# A nanobody against a viral macro domain

Target sequence: MKYMTGDIMTYIGRPDAICITTNGFVTTRGRGVMGMGIAKSMADLHCELPELLGNHIKQHGNVVGELMQIGITRILSFPVKPKSIILERPEQVVKHAQGKYVIGTMVPGFHCKAEVGIIIKSLNELVELADVMKYRHVVLPIPGCGADELSYQSVRPFCESILDDRFYMMSFRQSDFQR

Starting nanobody sequence: QVQLVESGGGLVQAGDSLRLSCAASGRTSSVAAMAWFRQAPGKEREFVAAITNFRGRPYYADSVRGRFTISKDNAKNTVNLRMNSLKSEDTAIYYCAAARFYVRLSKLNPQDVDYWGQGTQVTVSS

Structure prediction before any mutation:
């Protein structure tokens, strides 16, 4: 696996695939919820993306998969958050949603913190999909960081051991890989 | 929870074939991979084969590659192990296993398994 700096949005059309980090929640209207990161930036340019994510989750589950294609580049869901949880501890909820949920009630995935276990599962699914689809160049953001509230150090060993040199992890700053 | 039930073990002669099945029930969507392990008397439980839930990619221990085939039937939630060209050293209790996640499936340790079956005996007479 290789690191690079820049804006993933400027790379659309270059790699075989670009991952967006996702959660598994689907609204009553059948739409996925894009959150605030790369998934939102992509949806701002491609308004059909929330419906495509919702359809993917309903048909296949909260798993890695192709959502759409832009030029040669396929946009892939990369789950980092669950569909939902039953709240057991307040720290399972992201900071901006603290206090909105009572212990023992359902929290939708977009308000959950990212989970290392889901990321490990998604890393393995991504490698398997790249093998099946013959992808040679795949770009992904740092999974579960920023608004998803994991540090990269908590997932780094898994990313580096699971992903091979077809995969480029991309962020705006080199220091983002060291936190 | 996931429950695993093996079947198909027995006594066979060297060179014979045998098919093991493992039926999975419960929250099977949380499982990333299904596997077979085996344990010979006085030895540690060892990895035999695994298959991913996502796209059904198989993995094999070196000692069984080319002789054993792991496969999955999604409609029946079963995982099968077809064992060809059996040898006396294949004699063991065979266990179905399920893991919620893994780092390297070809080297899955027993400690990384979340759910075990009861085991089924395979005995290969020379």

The target is a macro domain-containing protein from Nefertitivirinae. The site is mostly helical, combining polar residues such as Asn124, Glu128 and Asp131 with nonpolar patches around Val63 and Ile120. The nanobody's CDR2 meets the Val63 patch and the acidic residues, CDR3 meets Ile120, Asn124 and Phe158, and CDR1 lies beside Lys121. Numbering is sequential along each chain.

All structures and binding outcomes here are predictions from a modeled interface, not measurements. Each step mutates the template, the best design so far.

## Step 1: Tyr102Arg

Binder Tyr102, in CDR3, rests against target Asn124 and hydrogen-bonds to it through its own backbone. With Tyr102Arg, predicted binding goes down sharply. The variant has no reliable pose, perhaps because a flexible, charged chain replaces a flat ring poorly. The starting design remains the template.

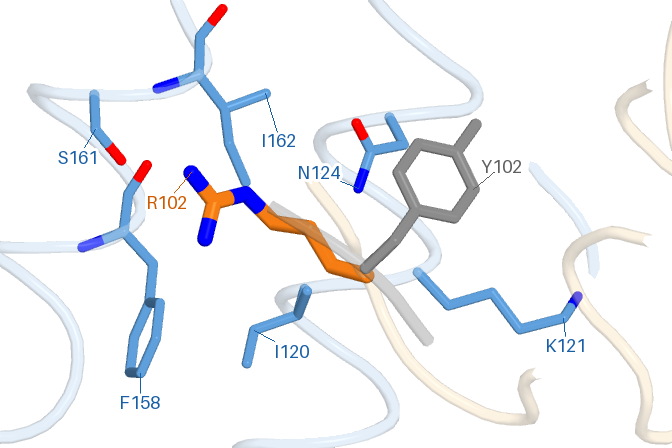
Tyr102Arg on the template's pose, with the old side chain gray, the new one orange and target residues, including Ile120, Asn124 and Phe158, blue. Only one of the repeated predictions is pictured each time, with dashes for its possible hydrogen bonds; only those that persist from model to model count as bonds in the text.

## Step 2: Ser29Thr and Arg57Pro

Binder Ser29 in CDR1 grazes target Lys121, while Arg57 in CDR2 forms a salt bridge with Asp131 and a backbone hydrogen bond to Glu128. Predicted affinity after Ser29Thr and Arg57Pro is greatly reduced, and no clear pose emerges. Proline lacks both the charge and a backbone NH, a plausible cause, although the mutations are not separated.

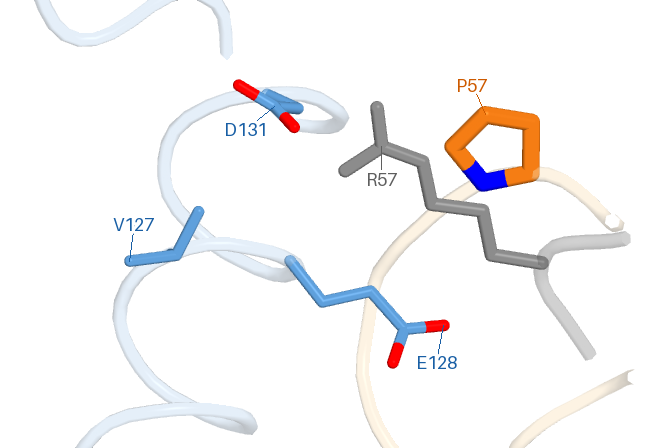
Arg57Pro on the template's pose, with target Val127, Glu128 and Asp131.

## Step 3: Phe54Ser and Tyr102Ile

The binder is changed by Phe54Ser and Tyr102Ile. Its Phe54, in CDR2, lies against target Val63, Val64, Glu125, Glu128 and Leu129, and its Tyr102 against Asn124. What follows is a large impairment of modeled binding. The pose is uncertain, and losing either ring could be responsible.

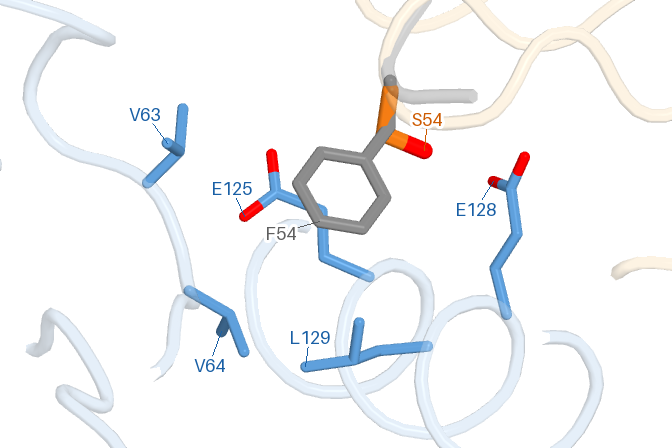
Phe54Ser on the template's pose, with target Val63, Val64 and Leu129.

## Step 4: Phe54Tyr and Phe101Trp

Phe54Tyr adds a hydroxyl to the ring beside target Val63 and Val64, and Phe101Trp enlarges the CDR3 ring touching Ile120. Predicted binding goes up. Tyr54 keeps the earlier packing and adds a hydrogen bond to the Val64 backbone, while Trp101 still meets Ile120. The new bond, the broader ring or both may account for the gain. This variant becomes the template.

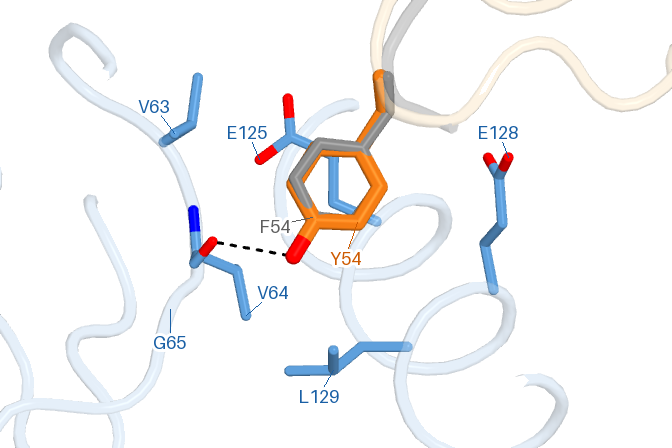
Phe54Tyr with target Val63, Val64, Gly65 and Leu129.

## Step 5: Ala32Gly and Tyr102Leu

Binder Ala32 in CDR1, initially against target Lys121, now has no lasting contact, whereas Tyr102 still meets Asn124. Expected affinity after Ala32Gly and Tyr102Leu is much reduced, with no dependable pose. Glycine may loosen CDR1, or leucine may fit poorly in the ring's place.

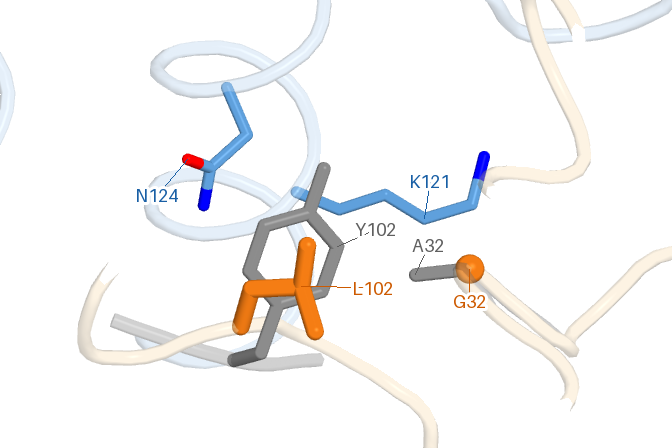
Tyr102Leu and Ala32Gly on the template's pose, with target Lys121 and Asn124.

## Step 6: Ser30Leu and Tyr54Asn

Ser30Leu changes a CDR1 residue without a stable target contact, and Tyr54Asn replaces the ring bonded to target Val64. The predicted result is severely impaired binding. The variant cannot be placed with confidence. Asparagine is probably too short to stand in for tyrosine, though Leu30 may contribute.

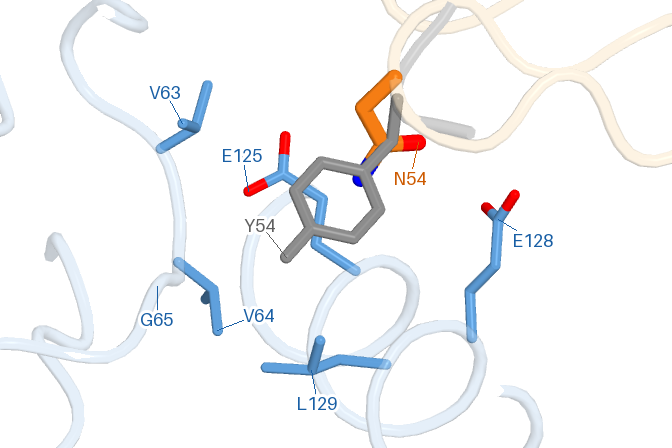
Tyr54Asn on the template's pose, with target Val63, Val64 and Glu125.

## Step 7: Tyr102Gly

Tyr102Gly removes the side chain lying on target Asn124. Computed binding falls steeply. Gly102 only brushes Ile120 and Asn124, and the backbone hydrogen bond disappears. This suggests that the ring both supplies packing and holds the backbone in position to bond.

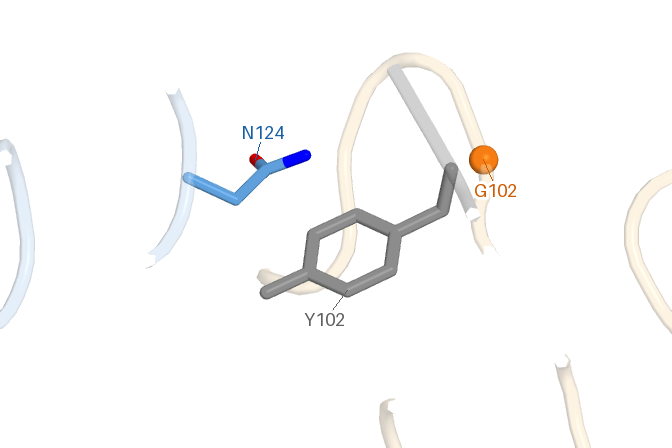
Tyr102Gly with target Asn124.

## Step 8: Tyr102Ile

Tyr102Ile, now made alone, puts a branched aliphatic group where the ring meets target Asn124. Predicted affinity afterward is far lower. No convincing pose is found, so hydrophobic bulk alone appears insufficient here.

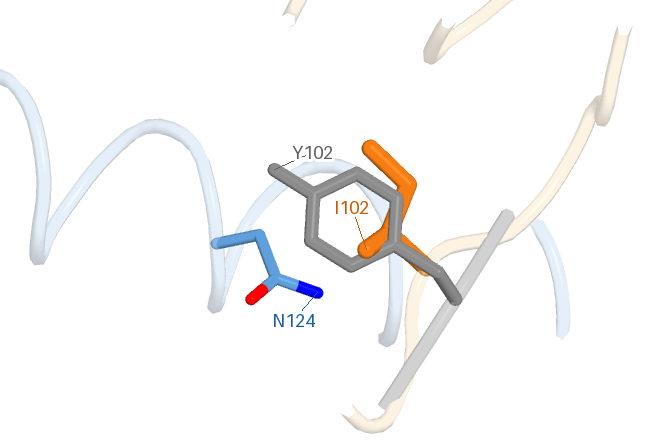
Tyr102Ile on the template's pose, with target Asn124.

## Step 9: Thr52Ile and Tyr54Trp

CDR2 is changed by Thr52Ile and Tyr54Trp. Its Thr52 touches and hydrogen-bonds to target Glu128, and its Tyr54 bonds to Val64. A large loss of modeled binding follows, leaving the pose unresolved. Each mutation removes a hydroxyl and adds bulk, so lost bonds or crowding could explain it.

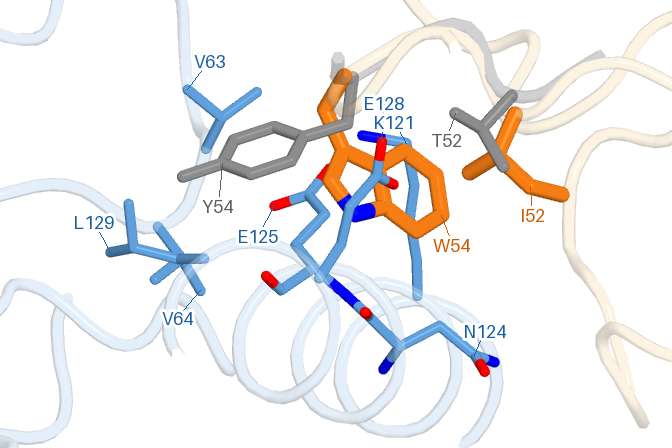
Tyr54Trp and Thr52Ile on the template's pose, with target Val64, Glu125 and Glu128.

## Step 10: Gly56Lys

Binder Gly56 in CDR2 makes only glancing contact with target Glu128. With Gly56Lys, predicted binding drops sharply, and there is no trustworthy pose. The contacts do not explain this, but the loop may need glycine's small size or backbone freedom.

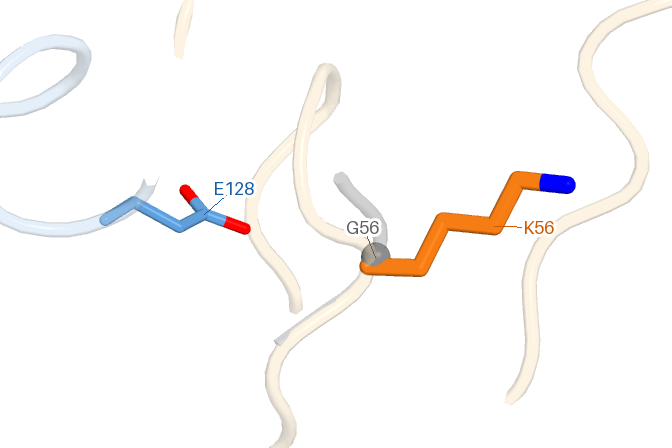
Gly56Lys on the template's pose, with target Glu128.

## Step 11: Tyr54Asp

Binder Tyr54 lies among target Val63, Val64, Leu129, Glu125 and Glu128. Computed affinity after Tyr54Asp is greatly reduced, and the pose is in doubt. Aspartate probably gives up the ring's packing while bringing a negative charge close to the glutamates.

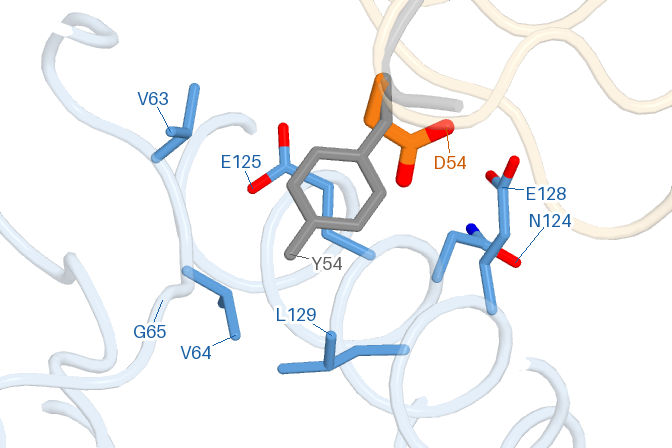
Tyr54Asp on the template's pose, with target Val64, Glu125 and Glu128.

## Step 12: Ser29Asp

The binder is changed by Ser29Asp, at a CDR1 position with no persistent contact in this template. What follows is enhanced predicted binding. Asp29 only skims target Lys121, so direct contact explains little, although longer-range attraction between the opposite charges may help. Asp29 joins Tyr54 and Trp101 in the template.

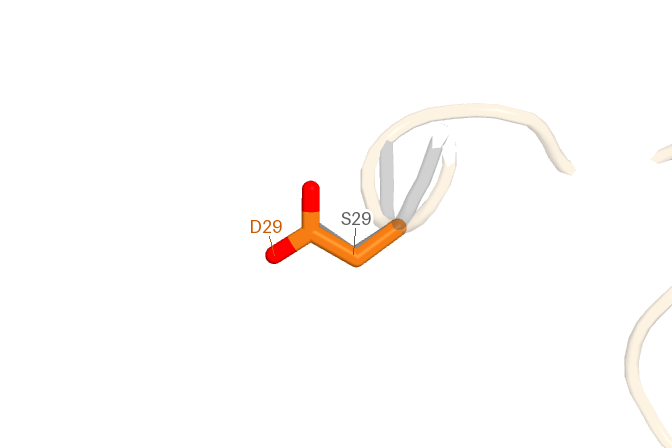
Ser29Asp, with the earlier binder laid onto the new pose and no target residue near enough to draw.

## Step 13: Asp29Gly and Tyr54Val

Asp29Gly removes the charge near target Lys121, and Tyr54Val replaces the ring that bonds to Val64 and now touches Val63, Glu125 and Glu128. Modeled binding goes far down, without a settled pose. Valine's shorter reach and missing hydroxyl may matter, as may the lost charge.

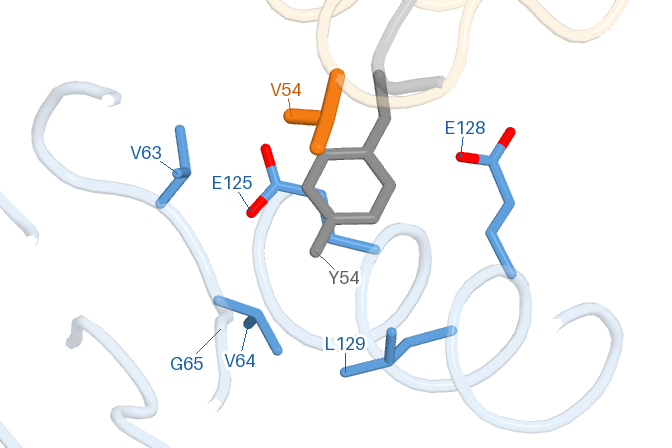
Tyr54Val with target Val63, Val64, Glu125 and Glu128.

## Step 14: Tyr102Trp

Tyr102Trp enlarges the aromatic group resting on target Asn124. Expected affinity is much reduced, and no secure pose emerges. Aromatic character is apparently not enough, which points to tyrosine's particular size, shape or hydroxyl.

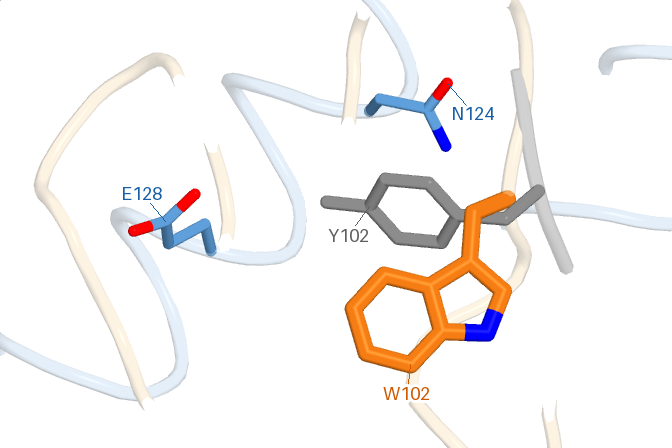
Tyr102Trp on the template's pose, with target Asn124 and Glu128.

## Step 15: Arg55Lys

Arg55Lys changes a CDR2 residue whose backbone hydrogen-bonds to target Glu128. There is little net effect on predicted binding. Lys55 keeps the bond and leans on Glu128, while binder Tyr54 regains contact with Leu129. The exchange is probably tolerated because it preserves both backbone bond and charge. The template keeps Arg55.

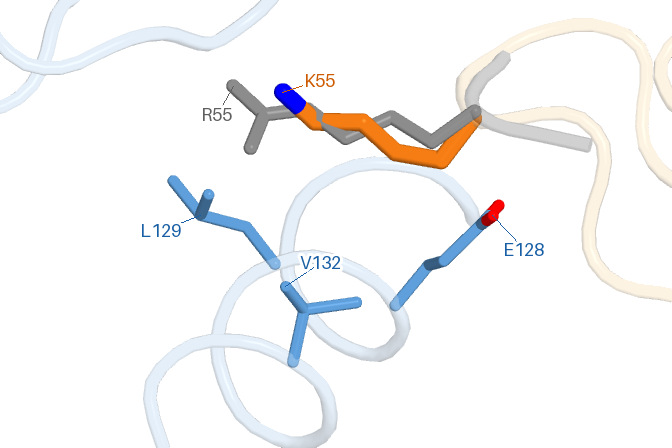
Arg55Lys with target Glu128, Leu129 and Val132.

## Step 16: Arg57Tyr

Binder Arg57 lies along target Glu128 and Asp131, forming a salt bridge with the latter. With Arg57Tyr, computed binding falls sharply. Tyr57 touches Glu128 and makes a backbone hydrogen bond to it, but contact with Asp131 is gone. The missing salt bridge is the likely cause, consistent with the earlier proline variant.

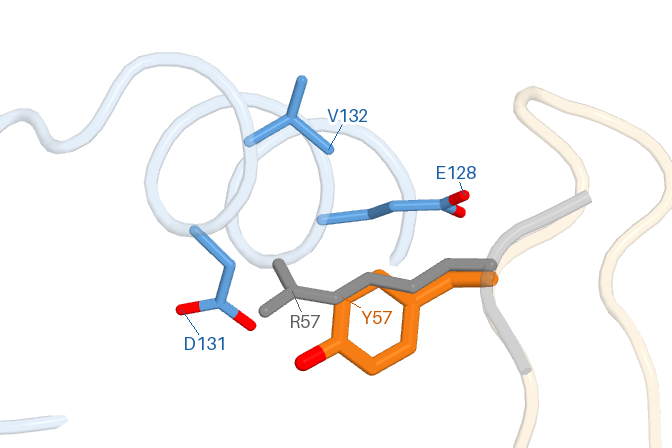
Arg57Tyr with target Glu128, Asp131 and Val132.

## Step 17: Tyr54Arg and Trp101Thr

Binder Tyr54 bonds to target Val64, and Trp101 in this template covers Ile120, Phe158 and Ile162. Predicted affinity after Tyr54Arg and Trp101Thr is far lower, with no credible pose. Both nonpolar patches presumably lose an aromatic partner, but the share of each is unknown.

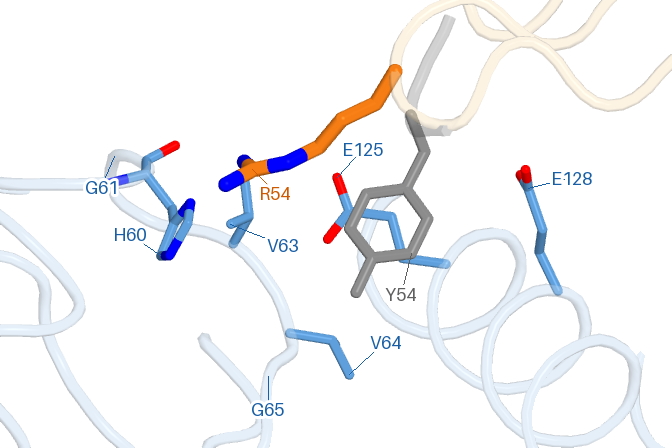
Tyr54Arg on the template's pose, with target Val63, Val64, Glu125 and Glu128.

## Step 18: Thr52His and Tyr54Ile

The binder is changed by Thr52His and Tyr54Ile, at residues that hydrogen-bond to target Glu128 and Val64, respectively. A large impairment of modeled binding follows, and the pose is unreliable. Histidine may crowd Glu128, or isoleucine may fail to replace the ring and its bond.

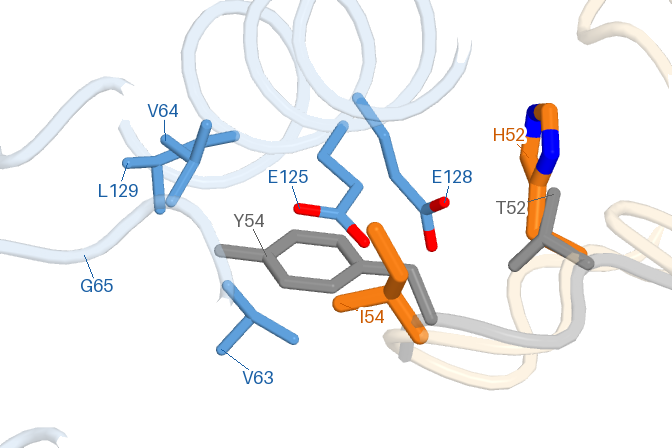
Tyr54Ile and Thr52His on the template's pose, with target Val63, Val64 and Glu128.

## The resulting design

The best design carries Ser29Asp, Phe54Tyr and Phe101Trp. It is predicted to bind far better than the starting nanobody, and its interface is modeled with moderate confidence.

Final sequence: QVQLVESGGGLVQAGDSLRLSCAASGRTDSVAAMAWFRQAPGKEREFVAAITNYRGRPYYADSVRGRFTISKDNAKNTVNLRMNSLKSEDTAIYYCAAARWYVRLSKLNPQDVDYWGQGTQVTVSS

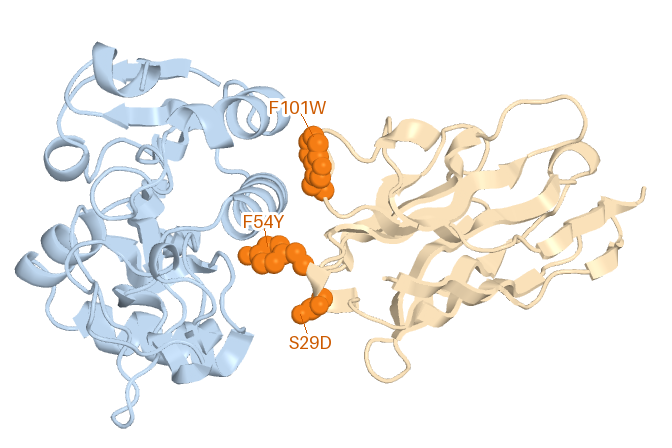
The whole final complex, with the target pale blue, the binder pale orange and the side chains that differ from the start as orange spheres.

## What this target wants from a binder

The predictions favor a CDR2 that complements the target's acidic helix. Binder Thr52 offers a small hydroxyl to Glu128, the backbone at position 55 bonds to the same residue with either arginine or lysine present, and Arg57 supplies a positive charge to Asp131. Position 54 suits an aromatic ring beside target Val63, with tyrosine also reaching the Val64 backbone.

In CDR3, they favor a large aromatic at position 101 over target Ile120, Phe158 and Ile162, although Trp101 is supported only together with Tyr54. Tyrosine is preferred at 102, against Asn124, over every alternative tried. Binder Val103, which is never varied, adds contact with Ser161. At the edge of the site, aspartate is favored at position 29, near target Lys121.

The clearest things to avoid are replacing Tyr102, placing aspartate at 54, trading Arg57 for an uncharged ring and putting lysine in place of Gly56. Each of these alone is predicted to weaken binding greatly.